User: What surface does this minibinder cover on its target, a GNAT family N-acetyltransferase from Actinomycetota?

Target: MTYENVHPLRTVTVNGMTAEIDELLAPVVELTWRNGFRTFTSCQDAGESNASWVDILPHMADYVARRTGWAFLDFPVDDGLAFLTAVAKSGPRDAFYVRMTHWAAPDAWDVKVKPMDVAMMREAEESFFEIRLLQVCLPVYDLPELERRLAEYEAGRLVSPASTDWTTVGRPRRA

Starting binder: SVPIPTDDQLLDAAERLLEGLKPVPAQKVFTPVGHLLDYARDNPYSDETRKKVRKQVRDFGRDNKEKLKSLFQ

Folding the sequences together gives this model.
Amino acid sequence: MTYENVHPLRTVTVNGMTAEIDELLAPVVELTWRNGFRTFTSCQDAGESNASWVDILPHMADYVARRTGWAFLDFPVDDGLAFLTAVAKSGPRDAFYVRMTHWAAPDAWDVKVKPMDVAMMREAEESFFEIRLLQVCLPVYDLPELERRLAEYEAGRLVSPASTDWTTVGRPRRA
Amino acid sequence: SVPIPTDDQLLDAAERLLEGLKPVPAQKVFTPVGHLLDYARDNPYSDETRKKVRKQVRDFGRDNKEKLKSLFQ
């Protein structure tokens, strides 16, 4: 059984970063990178992308059931926290905001810190030992509002006088 | 309940999964690899089998180094 790439891809290139991104997620990733937030892995529907592995790894059936209809983005922790702050501030405190910030509901965003597998990252990036990722999982139907808020954040940065908070939040990395 | 693969079945599954990931874009690789590693950790496999699964993942990473390093640029 091979991994099936069930989602059409679009190449996204911003600020020297380039990758093949799931088509429905690509506008979000592009805006994320334009706002200075780096990402690691991403997927527009984690259940659909992993459904073919159920025959090989039976425990994947539970994962597929829980993650069908759910996208995710992985960030370095600092970038992910800045991303969440930017998104929360860039729109009204509506149902989207509640799902994003009140993690008790069934369709609430699932945000967690994950260790990266050091062995694989050591082989791929020699200076990388103790990487902690922030994984942001959200319902696919929140992608349009997420895109709108990232665009609003970008527009606010370009037309409003820069503050330390705007400048700091938009930076993907500190010294 | 769903039967847990034997140690040999897990090692075969790991090999097939990693082979299937060779043509896959880097942005799609880490999730299924992570699930494989979590499954091997969280179920009653021998330490020798867990070590072999980690080696398979490490060898895959070495063989695909340039692709995987692009994720952080």
């Amino acid at each position: 059984m091979t991994y099936e790439n069930v989602h059409p891809l679009r190449t996204v290139t911003v600020n020297g970063m380039t990758a093949e991104i799931d088509e429905l997620l690509a506008p979000v990733v592009e805006l994320t990178w334009r706002n200075g937030f780096r990402t690691f892995t991403s997927c527009q529907d984690a259940g659909e992308s992993n459904a073919s592995w159920v025959d090989i790894l039976p425990h994947m059936a539970d994962y597929v059931a829980r993650r069908t209809g759910w996208a995710f983005l992985d960030f370095p922790v600092d970038d992910g926290l800045a991303f969440l702050t930017a998104v929360a501030k860039s729109g009204p405190r509506d149902a989207f905001y509640v799902r994003m910030t009140h993690w008790a509901a069934p369709d609430a965003w699932d945000v967690k810190v994950k260790p990266m597998d050091v062995a694989m990252m050591r082989e791929a990036e020699e200076s990388f030992f103790e990487i902690r990722l922030l994984q942001v999982c959200l319902p696919v139907y929140d992608l349009p509002e997420l895109e709108r808020r990232l665009a609003e954040y970008e527009a606010g940065r370009l037309v409003s006088p820069a503050s330390t908070d705007w400048t700091t939040v938009g930076r993907p990395r500190r010294a | 309940s769903v039967p847990i693969p034997t140690d040999d079945q897990l090692l075969d599954a790991a090999e097939r999964l990693l082979e299937g990931l060779k043509p896959v874009p880097a942005q799609k690789v880490f999730t299924p690899v992570g699930h494989l590693l979590d499954y091997a950790r969280d179920n009653p496999y021998s330490d020798e089998t867990r070590k072999k699964v980690r080696k398979q993942v490490r060898d895959f990473g070495r063989d695909n180094k340039e692709k995987l390093k692009s994720l952080f640029q």

Model: It covers the target's helical stretch around Trp53, strand residues near Phe40, and a patch around Met120 and Met121. All structures and outcomes here are computed, so every statement about binding is a prediction rather than a measurement.

User: The first step swaps binder residues Leu17→Asp/Leu21→Glu/Phe72→Glu. On the target, the leucines touch Trp53 and Tyr3 respectively, and Phe72 touches Phe40, Met116, Met121 and Phe128. What happens?

Model: Predicted binding is greatly reduced, with no reliable pose. Burying three carboxylates against largely nonpolar partners is probably too costly. The start remains the reference, the design to beat.

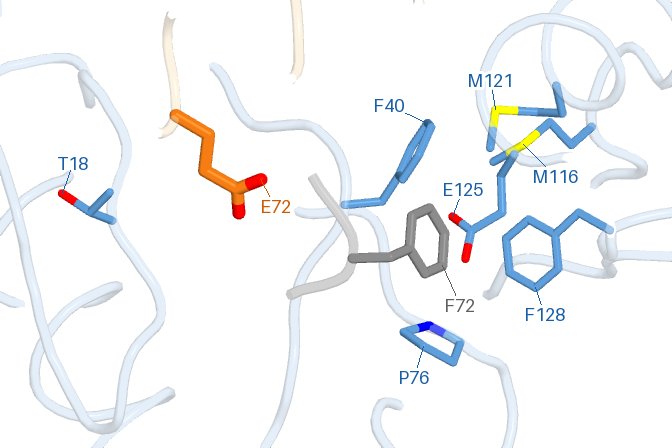
Phe72→Glu overlaid on the earlier pose near target Phe40 and Met121, with the old side chain gray, the new orange and target residues blue. These views use one predicted model apiece and draw its polar contacts as dashes; the text goes by what most predictions agree on, which may be fewer bonds.

User: What about Pro23→Gly/Phe30→Met? Pro23 has no stable contact, while Phe30 lies against target Met116, Met120 and Met121.

Model: The pair scores far above the start and becomes the reference. Met30 touches target Thr41, Met120 and Met121, and binder Leu17, Val24 and Pro25 gain contacts. Flexible methionine may fit better than a rigid ring, though Gly23, still making no contact, could help by relaxing the backbone.

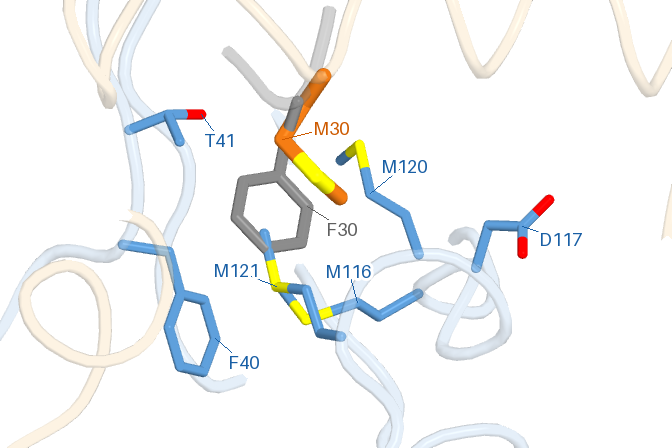
Phe30→Met beside target Thr41, Met120 and Met121.

User: And Ser1→Gly/Lys28→His/Arg50→Lys? Only Lys28 engages the target, through a salt bridge to Asp22 and hydrogen bonds to His7 and Ser49.

Model: Predicted binding is about unchanged, so the reference stays. His28 hydrogen-bonds to target Tyr3 and Asp22 and touches Cys43, perhaps compensating for the salt bridge.

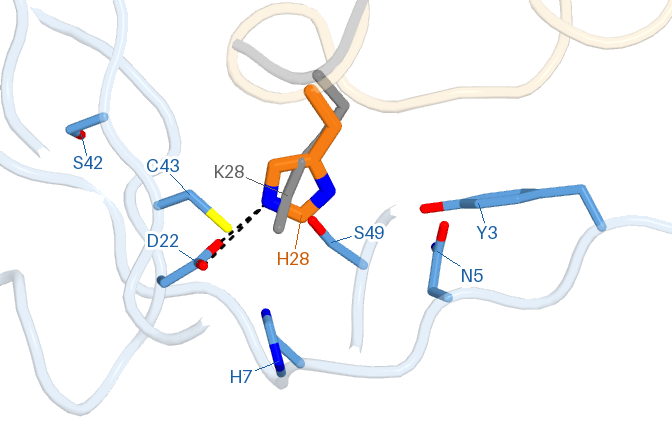
Lys28→His near target Tyr3, Asp22 and Cys43.

User: Next is Ala13→Lys/Pro25→Leu/Leu37→Val. Ala13 grazes target Ile56 and Leu57, Pro25 rests on Tyr3 and Leu9, and Leu37 meets Asp117.

Model: This is expected to hurt badly, and no dependable pose emerges. Lysine may crowd a nonpolar spot, or the loop may need proline's rigidity.

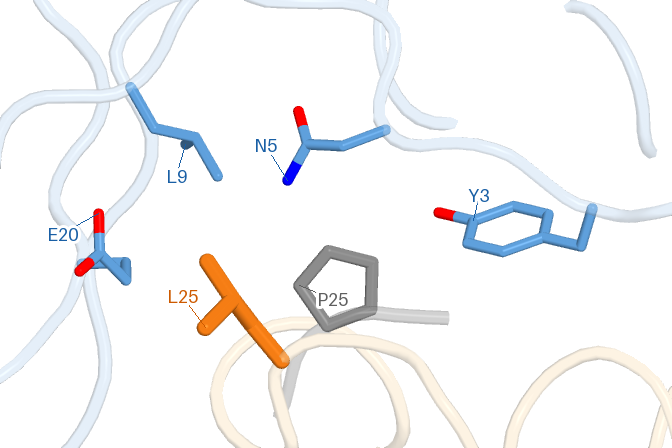
Pro25→Leu near target Tyr3 and Leu9.

User: How does Val24→Thr/Leu68→Asp fare? Val24 contacts target Tyr3 and Trp53, and Leu68 contacts Met120.

Model: It is far inferior by the score. The binder shifts, Thr24 keeps only Tyr3, and Asp68 lies against target Arg122. Added polarity plausibly loosens both hydrophobic contacts.

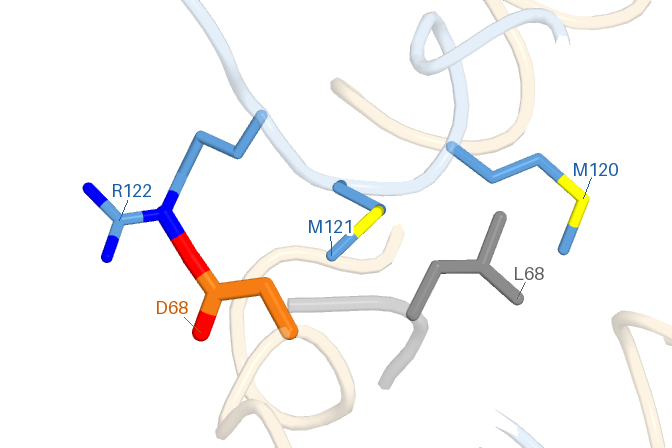
Leu68→Asp near target Met120 and Arg122.

User: What of Leu17→Lys/Arg58→Tyr/Leu68→Arg? Leu17 sits on target Trp53 and Leu57, Arg58 near the like-charged Arg122, and Leu68 on Met120.

Model: It is predicted to destabilize the complex severely, leaving the pose uncertain. Positions 17 and 68 have now each appeared with both charges in poorly scoring designs, suggesting that they need nonpolar side chains.

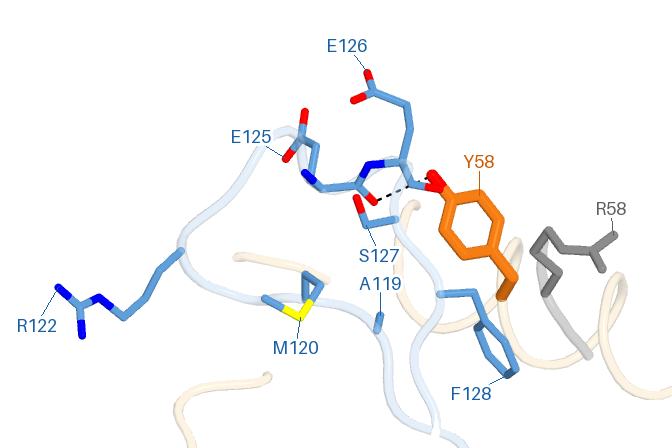
Arg58→Tyr near target Ala119 and Arg122.

User: Then Val2→Phe/Pro32→Phe/Leu71→Ser? The originals touch target Pro58, Trp53 and Thr41, respectively.

Model: Predicted binding is sharply reduced, and the binder cannot be placed with confidence. A phenyl ring may not fit at position 32, while serine gives up most of leucine's packing surface.

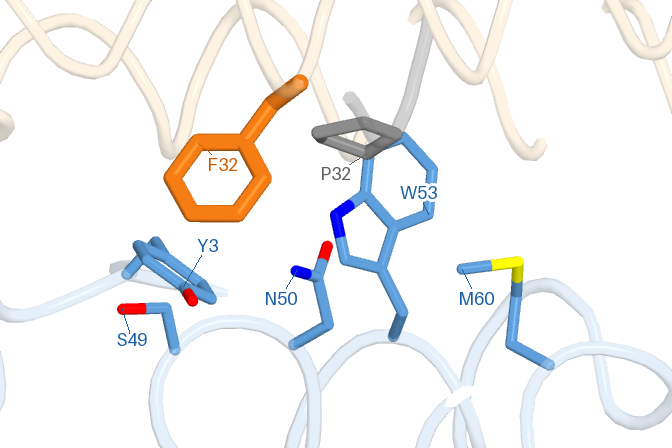
Pro32→Phe near target Asn50 and Trp53.

User: Consider Leu21→Ala/Met30→Ser/Phe60→His. Leu21 leans on target Trp53, Met30 on Thr41, Met120 and Met121, and Phe60 on Met120.

Model: That scores far below the reference. Ala21 only brushes Trp53, Ser30 Thr41, and His60 Met120. Smaller or more polar side chains apparently leave both hydrophobic patches poorly covered.

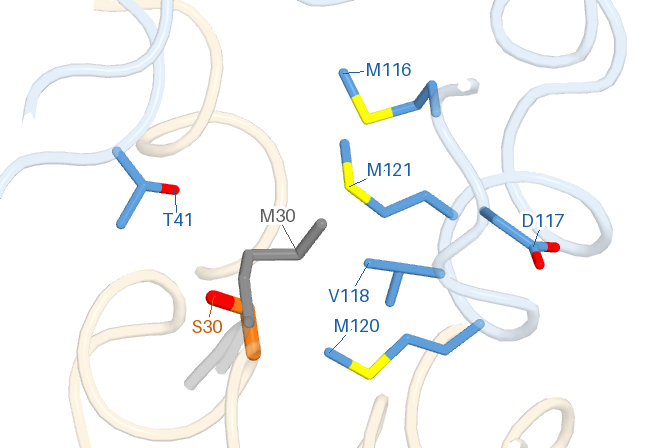
Met30→Ser near target Thr41, Met120 and Met121.

User: And Leu37→Tyr/Lys65→His, where the old residues meet target Asp117 and Glu123, respectively?

Model: The score is essentially level, and the reference holds. Tyr37 skims target Val118 and Ala119, while His65 keeps Glu123. Both positions seem tolerant.

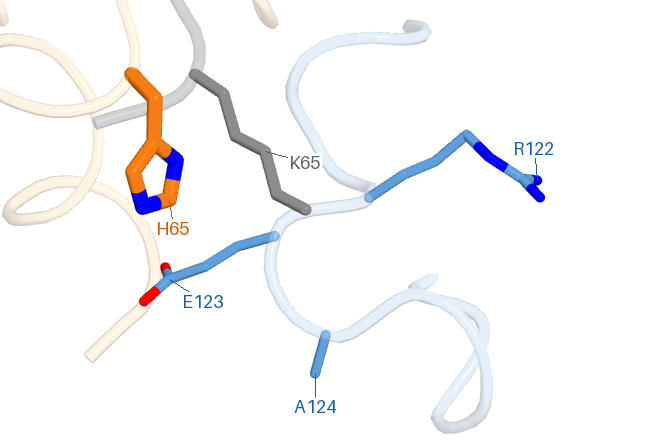
Lys65→His beside target Glu123.

User: What about Val33→Phe/Phe60→Val/Phe72→Asp? The first two contact target Met120, and Phe72 contacts Phe40 and Met121.

Model: Expect it to hurt greatly, with no trustworthy pose. An acid again replaces a ring on a nonpolar patch, although the altered packing around Met120 could also be responsible.

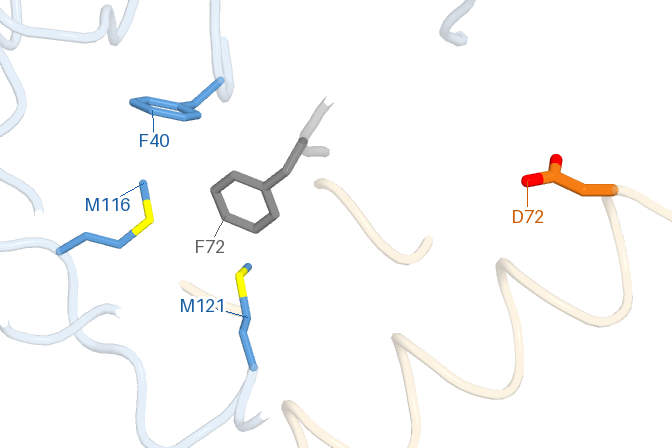
Phe72→Asp overlaid on the earlier pose near target Phe40, Met116 and Met121.

User: Now Val33→Leu/Arg58→Gln. Val33 touches target Met120, and Arg58 is close to target Arg122.

Model: Predicted binding is roughly unchanged, so neither swap is kept. Leu33 still touches Met120 and Gln58 meets target Ala119, but binder Phe60 loses Met120. Removing the like-charge pairing brings no evident net gain.

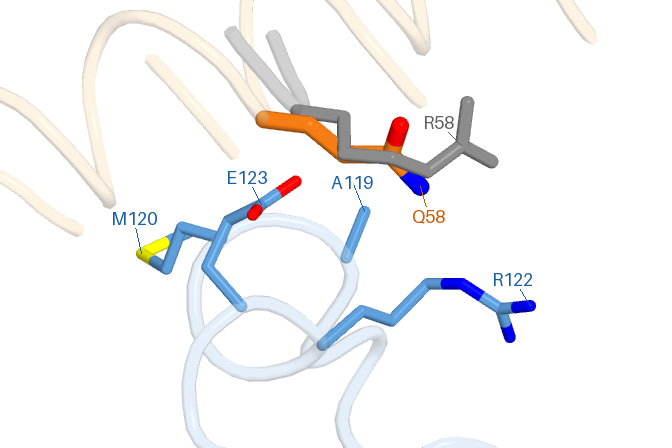
Arg58→Gln near target Ala119 and Arg122.

User: How about Gln27→Tyr/Leu36→Gln? Gln27 touches target Ile21 and Thr41 and hydrogen-bonds to Ser42 and the backbone of Phe40 and Ser42. Leu36 rests on Leu57.

Model: The variant is far inferior by the score and lacks a credible pose. Tyrosine probably cannot reproduce the amide's hydrogen bonds, and Gln36 puts a polar group against leucine.

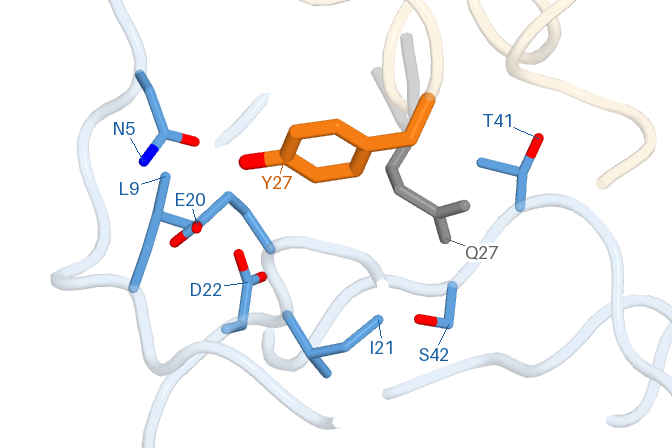
Gln27→Tyr near target Ile21, Thr41 and Ser42.

User: And Lys28→Asn/Leu37→Phe/Lys65→Arg? Lys28 bonds to target Asp22, His7 and Ser49, Leu37 touches Asp117, and Lys65 touches Glu123.

Model: It scores about even with the reference, which stays. Asn28 makes only glancing contacts, Phe37 keeps Asp117, and Arg65 forms a salt bridge with Glu123. Either Lys28's bonds matter little or the new bridge offsets their loss.

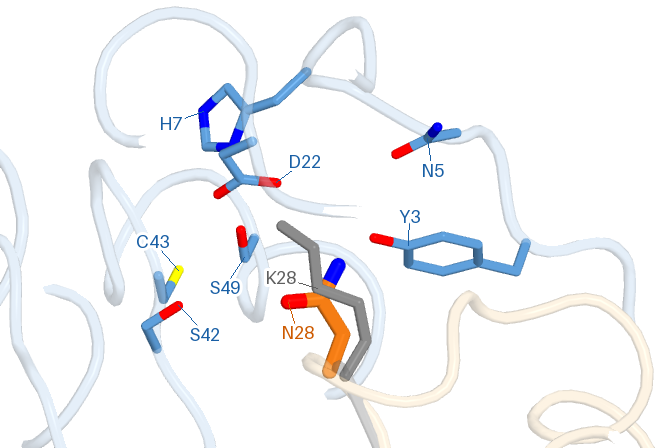
Lys28→Asn near target His7, Asp22 and Ser49.

User: What follows from Val29→Tyr/Pro32→Gly/Phe72→Tyr? Val29 contacts target Met120, Pro32 contacts Trp53, and Phe72 contacts Phe40 and Met121.

Model: These swaps are predicted to destabilize the complex strongly, and no clear pose remains. Tyr29 may be too bulky, glycine loses proline's packing and rigidity, and Tyr72 may bury a hydroxyl.

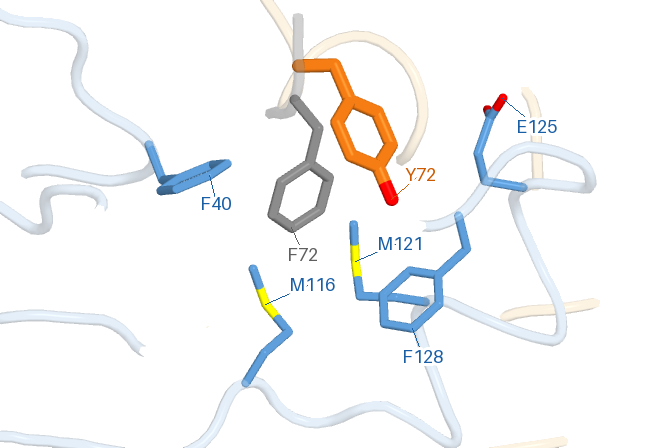
Phe72→Tyr near target Phe40 and Met121.

User: Next comes Pro5→Arg/Lys28→His/Tyr45→Phe. Pro5 and Tyr45 have no lasting target contact, and Lys28 has its bonds to Asp22, His7 and Ser49.

Model: Predicted binding is improved, making this the new reference. His28 hydrogen-bonds to target Asp22 and touches Cys43. Arg5 and Phe45 make no steady contact, but binder Ser1 gains target Asp55 and Pro58, and binder Ile4 gains Leu57. Since His28 appeared earlier without a gain, the binder's repositioned N-terminus may matter, but no swap is isolated.

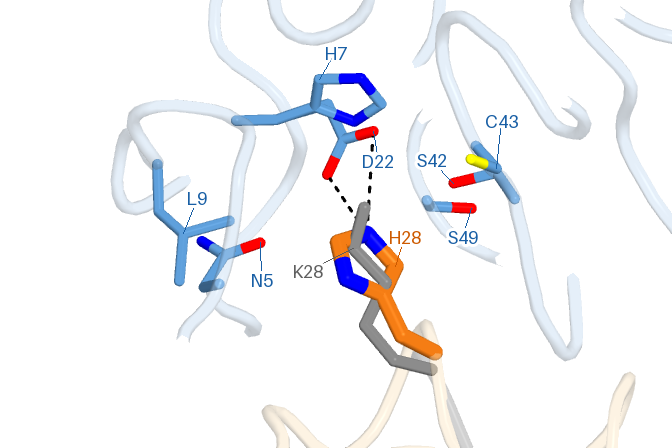
Lys28→His near target Asp22 and Cys43.

User: What about Leu36→Ala/Leu71→Ala, whose leucines touch target Leu57 and Thr41, respectively?

Model: It scores below the new reference. Ala36 retains Leu57, but Ala71 hardly reaches target Phe40 and Thr41, and binder Gln27 loses its hydrogen bond to Phe40's backbone. The leucines' bulk probably helps seat the binder.

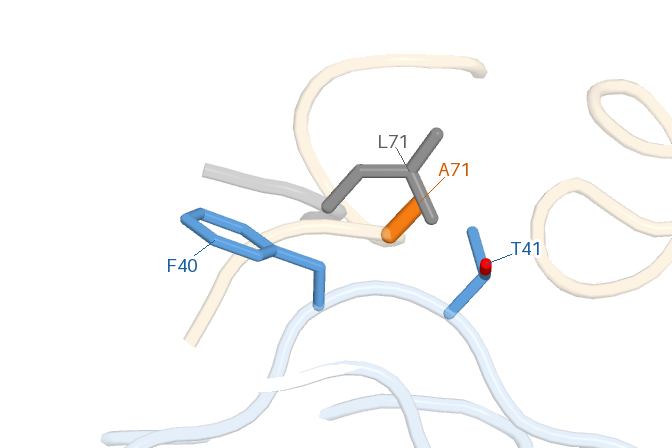
Leu71→Ala near target Phe40 and Thr41.

User: And Arg16→Phe/Met30→Phe/His35→Pro? Arg16 touches target Ile56, and Met30 touches Thr41, Met116, Met120 and Met121. His35 lies on Met60 and Tyr63, with a backbone hydrogen bond to His59.

Model: Predicted binding is heavily reduced, without a convincing pose. Phe30 was compatible with a pose in the starting design, so a likelier culprit is Pro35, which could distort the binder's second helix.

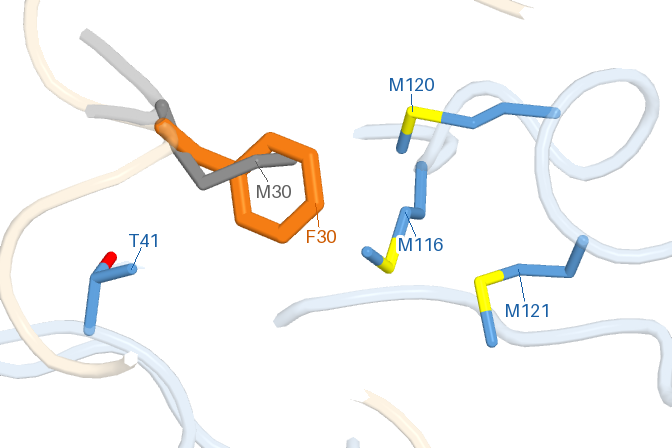
Met30→Phe among target Thr41, Met116, Met120 and Met121.

User: How does Ala13→Tyr/Val29→Leu do? Ala13 grazes target Ile56 and Leu57, and Val29 now has no consistent contact.

Model: It is far inferior by the score. Tyr13 reaches Ile56 and Leu29 reaches target Met120, but binder Met30 loses Met116 and Met120, and binder Gln27 loses Thr41. The added bulk seems to displace more useful contacts.

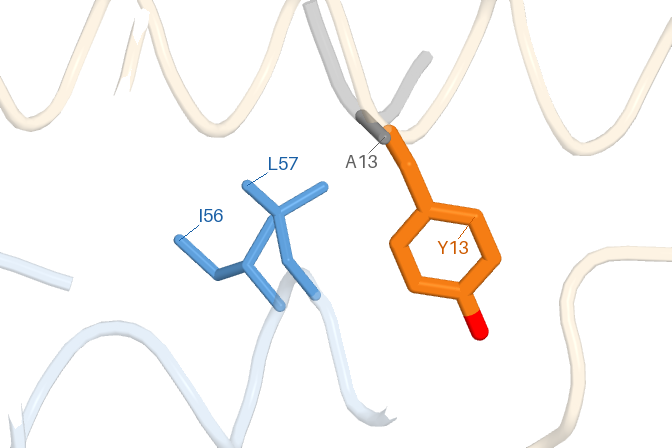
Ala13→Tyr beside target Ile56 and Leu57.

User: Which design is best overall, and what does this target want?

Model: The best carries Pro5→Arg/Pro23→Gly/Lys28→His/Phe30→Met/Tyr45→Phe and scores far above the start, with a confidently predicted interface.

Final binder: SVPIRTDDQLLDAAERLLEGLKGVPAQHVMTPVGHLLDYARDNPFSDETRKKVRKQVRDFGRDNKEKLKSLFQ

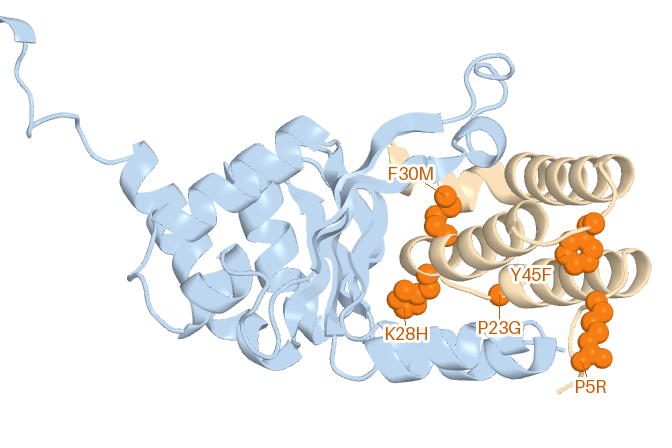
The final complex, with the target pale blue, the binder pale orange and side chains that differ from the start as orange spheres.

The predictions favor two hydrophobic clusters and a polar anchor, though grouped swaps make each position's role an inference. Binder Leu17, Leu21, Val24, Pro32 and Leu36 cover target Trp53 and Leu57. Binder Met30, Val33, Leu68 and Phe72 cover the methionine patch, with Leu71 on target Thr41. Binder Gln27 supplies hydrogen bonds to target Phe40 and Ser42, while binder His35 lies on target Met60 and Tyr63.

Binder positions 28, 37, 58 and 65 accept some variety, and 33 accepts leucine. The predictions argue against charging or shrinking the clusters' side chains, adding bulk at 13, 29 or 32, replacing Gln27 with a ring, or putting proline at 35.